Designing a minibinder against a ferritin/DPS domain-containing protein

The target, a ferritin/DPS domain-containing protein: MAELDKAQTVAALNRILEAELAGVVRYTHYSFLVFGFGRIPIVSWLNAQADESLMHARAAGEWITALGAYPSLAIGPLLDSHQHDIGAMLRESLESERAALNLYRDLLKLVADRSVALEEYARDMIRIEETHLAEVDKMLRKPGDLQAYSPR

The starting binder, 90 residues long: DEEIDQIILALRIFAIAGPRYKPDREVGEGALMAAKRLLELLPEEERRRAKERADEVEAAYYAWVAHGLDEDYGRPLFEAVARFLEKIPR

Modelled complex:
């Protein structure tokens, strides 16, 4: 088994941590801005997304300290937008989830065949994030569309 | 109509994500109210086509409540909402 690059692995995990904490802020922010008859059905879901993002941030932070490093105190990129439109929230979420998925894919490249435990973690998170992308994508599709959502 | 589109999206989230995040009674009641509002907003022809499916959502909601929000009764509620939305191709 090849030797793990701890410095690059920690850097990748910190990018993930920062992105997941940004997700907590973003989903919490959305939950304040949904008004009307749509609010009650979806505010619980938005808060659940924030909670899940925090859980994922904790997992990344635990791996960082297990590797003997300090977790970042930074928060990843936040949008300077105030969305009231549920469709806009979903489209922004799709882009952010896709970015997070790419961060986990980058982690996998660093840990595959070098750490069994970190490889299992990266693969599981990729599966989870791809599932989330598929759900949000389906929320944006019109009834009966088999093709993935495409914002034009 | 923007309100129609917003309610449709809210109901899609409820139906698609609900099995995993397991909403409580308040969220389920909110979904029922949103479905009734959506029915009111539809043009008469569309409203008539969707009415039976909206009644099914209401029935599924009350069955879920009557059975203590049991997960086995939550699944039919999410499915009823999905079938209702199929009658509103937007």

The site combines a largely nonpolar surface, including target F37, P41, I42, W45, I86, L90 and M139, with the acidic target residues E52 and E135. The binder's first helix makes most of the contacts, and its second helix lies beside target F37 and P41. All structures and binding effects described here are computed predictions, not measurements. Each mutant is made from and compared with the template, the best design so far.

1. Rate E3R with A17Q: helps, hurts, or neutral? Prediction: neutral, so the starting design remains the template. In the binder's first helix, E3 only grazes target F37, and R3 finds no lasting partner. Binder Q17 keeps alanine's contact with target W45, reaches M139 and hydrogen-bonds to E135. Meanwhile, binder Q6 leaves target D85 and I86 for the F35 backbone. The rearrangement brings no net benefit.

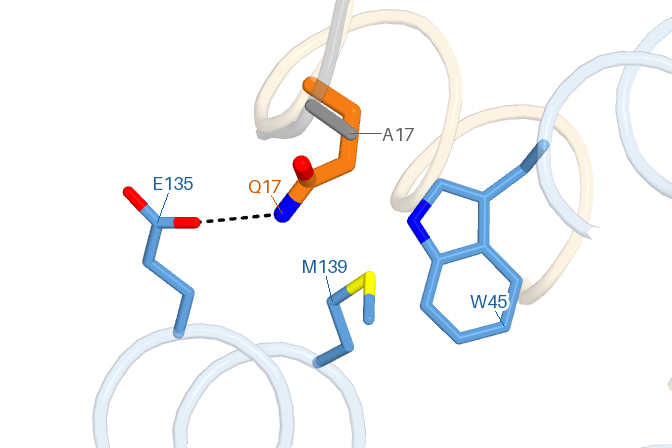
A17Q beside target W45, E135 and M139, with the old side chain gray, the new one orange and target residues blue. Dashes in these pictures mark polar contacts in a single prediction; the discussion ignores those that don't recur across predictions.

2. Do G30A and R49K bring stronger binding than the template's? Prediction: yes, binding strengthens, and this mutant becomes the template. In the second helix, binder G30 scarcely reaches target I40 and P41, whereas alanine's methyl group rests against both. Binder Q6 also trades target D85 and I86 for backbone hydrogen bonds to F35 and G38. Position 49, in the binder's third helix, has no steady target contact either way. Alanine, which also favors helices, is the likelier contributor, though the mutations are not tested separately.

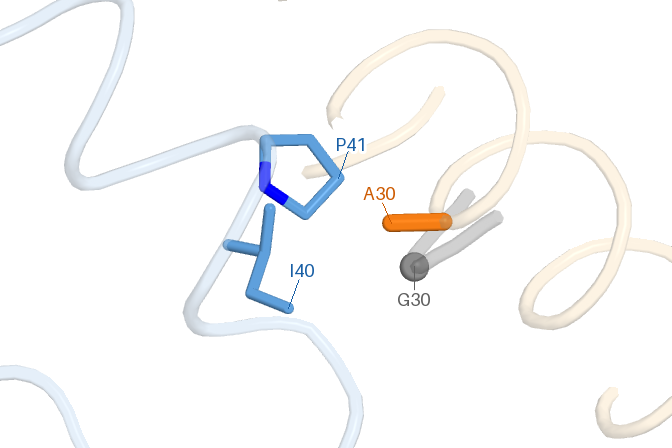
G30A beside target I40 and P41.

3. Gain, loss or no change from A34Y with R37Y? Prediction: essentially no change, and neither is kept. On the second helix, binder A34 only brushes target F37, while Y34 hydrogen-bonds to its backbone and lies against F37, G38 and P41. Binder Y37 touches target F37 as arginine does. Binder A10 and V27 lose contact with target G38 and S44, respectively, which may offset the additions.

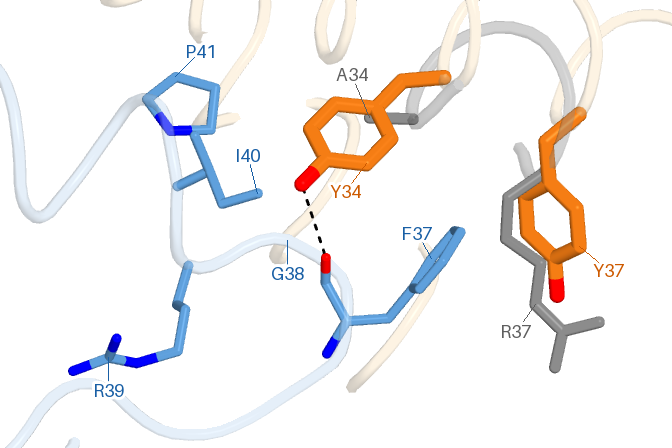
A34Y and R37Y with the target stretch from F37 to P41.

4. Do I7Y and R20T help, hurt, or make no difference? Prediction: they hurt, and the template stays. In the first helix, binder Y7 retains isoleucine's contact with target F37 and adds G38. Binder R20 forms salt bridges with target E52 and E135, but the short, uncharged threonine offers only a hydrogen bond to E135. Lost charge pairing is a plausible cause, although I7Y may share the blame.

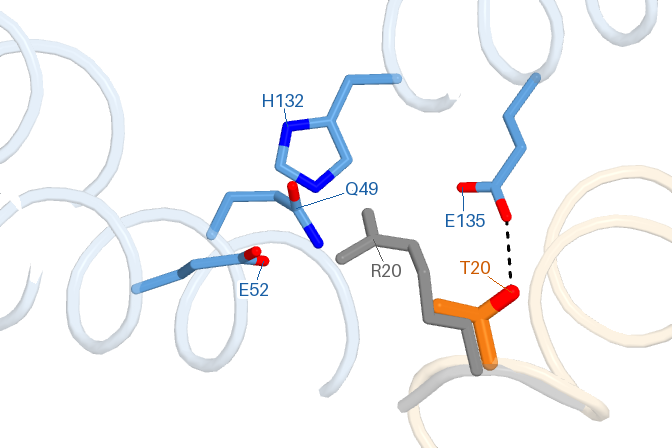
R20T among target Q49, E52, H132 and E135.

5. Does A30T make binding stronger than the template's? Prediction: no, binding weakens greatly, so alanine stays. Threonine still meets target I40 and P41, but binder Q6 loses its hydrogen bond to target G38, and binder A10 loses touch with target P41. Threonine branches right beside the backbone and carries a hydroxyl, so it may sit poorly in a helix against this nonpolar patch and shift its neighbors.

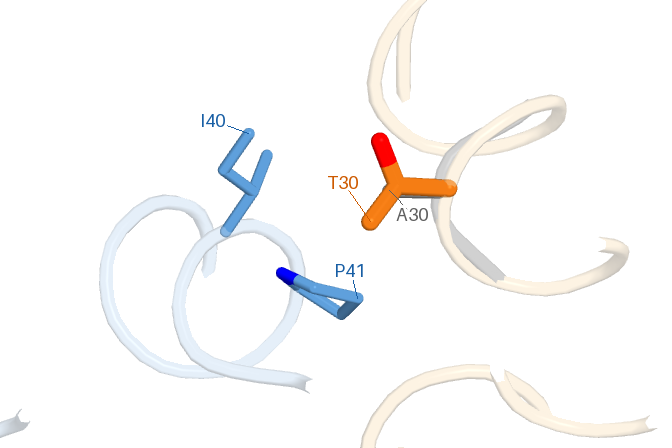
A30T beside target I40 and P41.

6. Gain, loss or no change from R20E? Prediction: a large loss, and arginine is retained. The salt bridges to target E52 and E135 give way to a negative charge close to both. A new hydrogen bond to target H132 apparently cannot make up for the repulsion. Together with the R20T mutant, this suggests that the acidic patch prefers a positive partner.

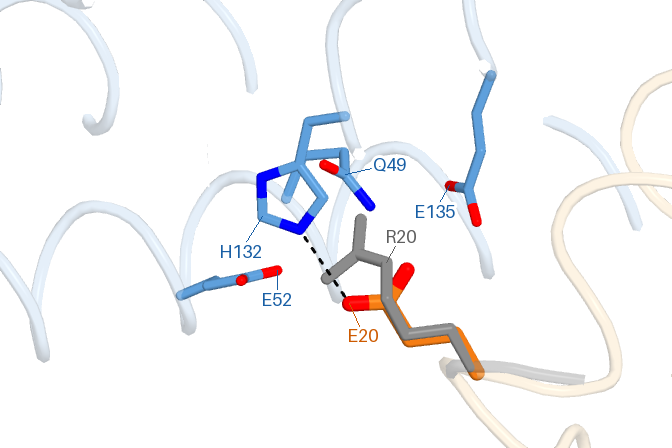
R20E among target Q49, E52, H132 and E135.

7. Rate A10L with I13F: helps, hurts, or neutral? Prediction: it hurts badly, and both are dropped. In the template's first helix, A10 nestles against target G38, P41 and I42, and binder I13 against target I42, W45 and M139. The mutant cannot be placed reliably on the target, so its contacts are unknown. Crowding at the center of the interface is a reasonable guess, but either mutation could be responsible.

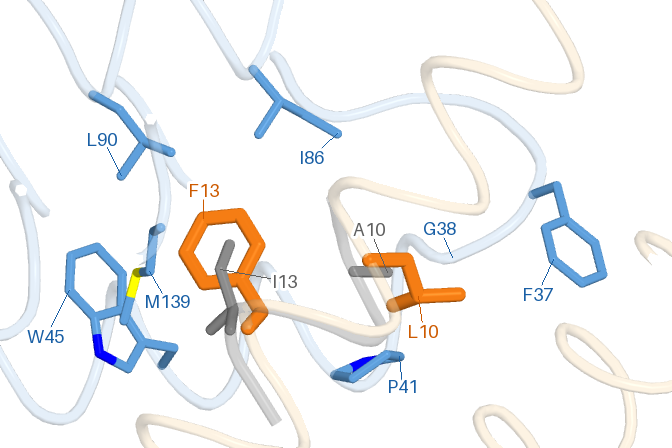
A10L and I13F with target residues including G38, P41, W45 and M139.

8. Does E3Y bring stronger binding than the template's? Prediction: no, binding is about the same, and glutamate stays. Near the start of the first helix, tyrosine leans on target F37, which glutamate hardly reaches. This peripheral aromatic contact seems to be worth little.

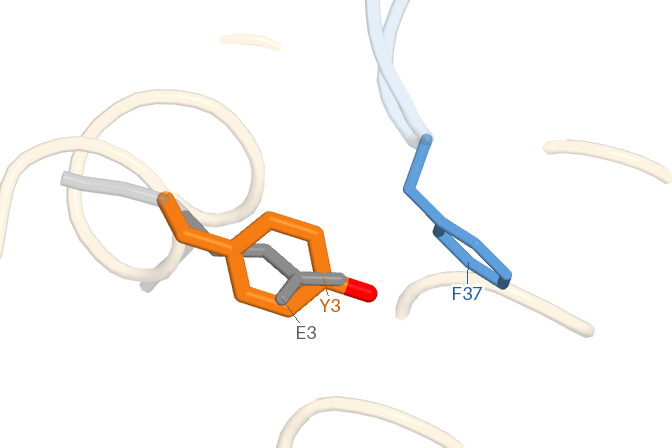
E3Y beside target F37.

9. Gain, loss or no change from L9Y? Prediction: a gain, and L9Y joins the template. Leucine at this first-helix position contacts only target I86. Tyrosine keeps that contact and extends to target G87 and L90. Its broad ring probably covers more nonpolar surface, helped by the room that the target's glycine leaves.

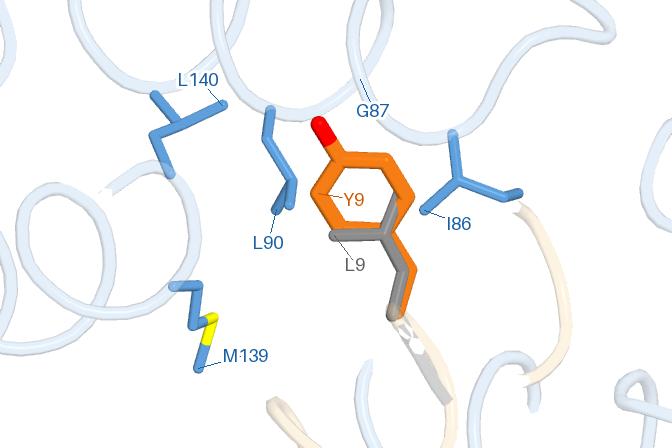
L9Y with target I86, G87, L90, M139 and L140.

10. Is I13M helpful, harmful, or neutral? Prediction: neutral, so isoleucine remains. Methionine preserves the contacts with target I42, W45 and M139 and also reaches L90. This hydrophobic pocket appears to accept either side chain, with no reward for the extra length.

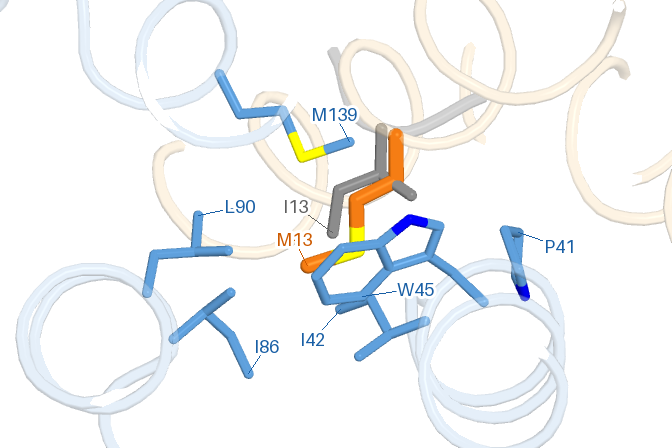
I13M with target residues including I42, W45, L90 and M139.

11. Does A30M strengthen binding beyond the template's? Prediction: no, it roughly matches the template, which is kept. Methionine touches target I40 and P41 as alanine does, while binder Q6 loses its hydrogen bond to target G38 and binder M33 leaves target F37. Since a long, flexible side chain is tolerated, threonine's trouble more likely lies in branching or polarity than in size, or in that lost hydrogen bond alone.

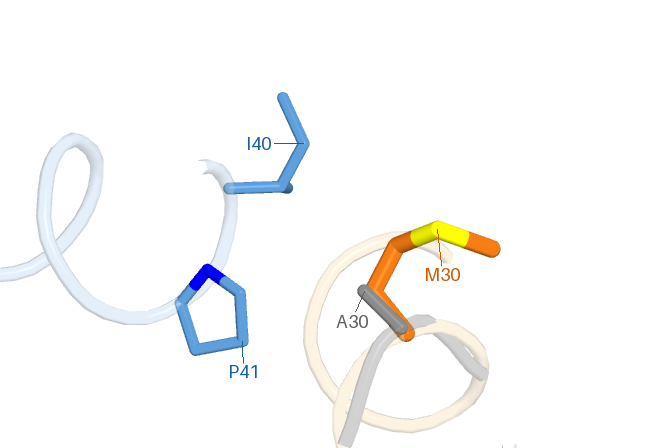
A30M beside target I40 and P41.

12. Gain, loss or no change from Q6E with Y9M? Prediction: a loss, and neither is adopted. In the first helix, binder Q6 hydrogen-bonds to the backbone of target F35 and G38, whereas glutamate merely rests against G36. Unlike glutamine's amide, a carboxylate cannot donate hydrogen bonds to backbone carbonyls. Binder M9 holds on to target I86 and L90 but gives up G87. Either change could contribute.

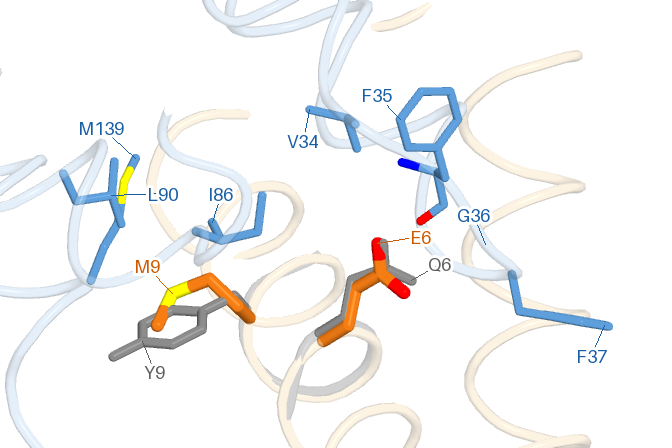
Q6E and Y9M with target residues including F35, G36, I86 and L90.

13. Rate Q6D with Y9L: helps, hurts, or neutral? Prediction: it hurts, leaving the template unchanged. Aspartate forfeits glutamine's backbone hydrogen bonds and puts a negative charge near target D85. Leucine retreats from target G87 and L90 to I86 alone. Because Y9L undoes an earlier gain, aspartate's own cost is uncertain.

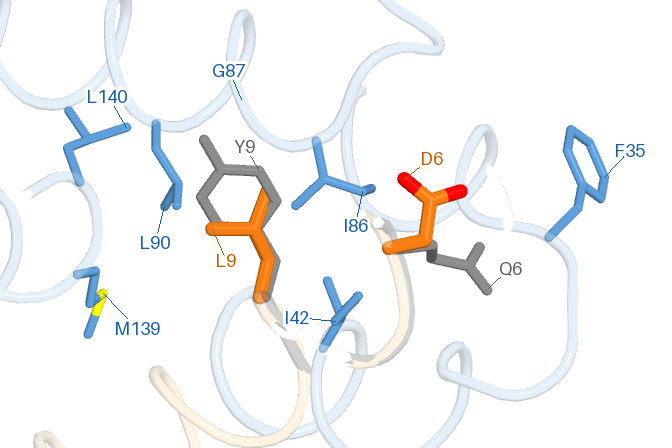
Q6D and Y9L with target residues including F35, I86, G87 and L90.

14. Do E3Y and Q6W bring stronger binding than the template's? Prediction: no, binding is far weaker, and both are discarded. Binder Y3 again settles against target F37. Binder W6 contacts target F35 and I86 but lacks glutamine's backbone hydrogen bonds, and binder R12 loses its bond to target R141. E3Y alone is neutral on the previous template, which points to Q6W: bulk seems a poor substitute for those polar links.

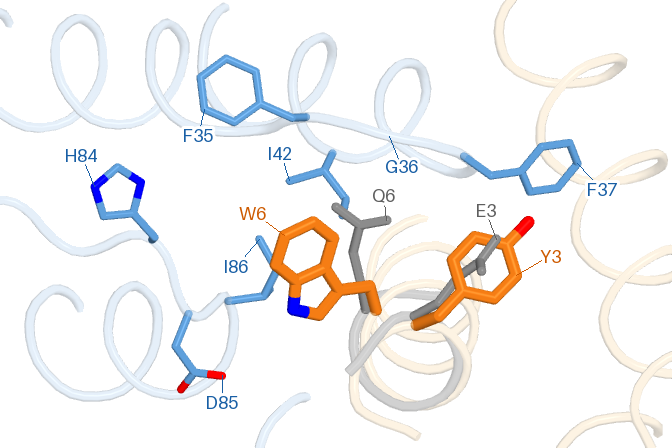
E3Y and Q6W with target residues including F35, F37 and I86.

15. Gain, loss or no change from E26T? Prediction: no appreciable change, so the template stands. Glutamate and threonine both only skim target I40 from the second helix. Binder R12 again loses its hydrogen bond to target R141, which suggests that this particular bond matters little.

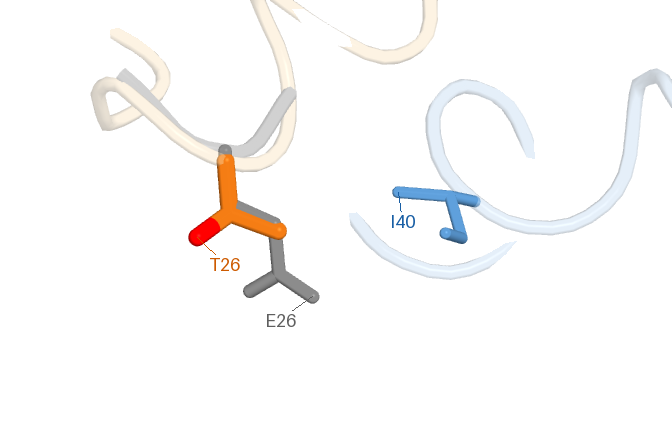
E26T beside target I40.

The best design is mutant 9, which carries L9Y, G30A and R49K. Its interface is modelled with confidence, and it is predicted to bind far better than the starting design.

Its sequence: DEEIDQIIYALRIFAIAGPRYKPDREVGEAALMAAKRLLELLPEEERRKAKERADEVEAAYYAWVAHGLDEDYGRPLFEAVARFLEKIPR

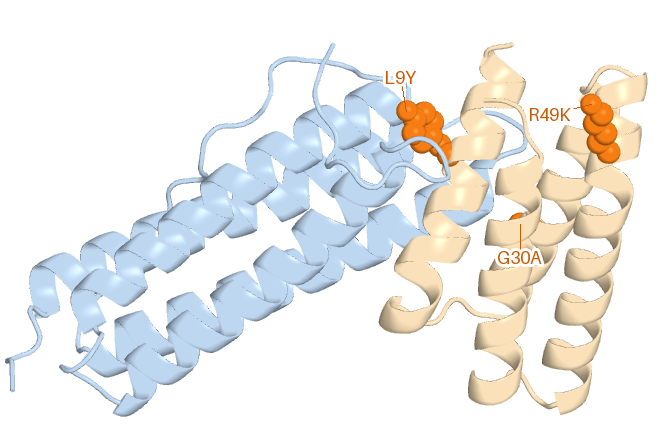
The final complex, with the target pale blue, the binder pale orange and the side chains changed by L9Y, G30A and R49K as orange spheres.

Against this target, the predictions favor a first helix with a closely fitted nonpolar face. Binder A10 sits against target G38, P41 and I42, isoleucine or methionine at binder position 13 meets target W45 and M139, and binder Y9 spreads over target I86, G87 and L90. Polar contacts flank this face: glutamine at binder position 6 bonds to the target backbone at F35 and G38, and arginine at binder position 20 pairs with target E52 and E135. On the second helix, alanine at position 30 is enough for target I40 and P41, and methionine is tolerated. Binder R12, I16, Y21, V27 and M33 also line the interface, but their preferences are untested.

The predictions disfavor a negative charge at binder position 20, threonine at 30, enlarging 10 and 13 together and, less certainly, tryptophan or an acidic residue at 6. Extra aromatic contacts around target F37 bring no predicted gain in these mutants, so a new contact is not by itself a reason to keep a mutation.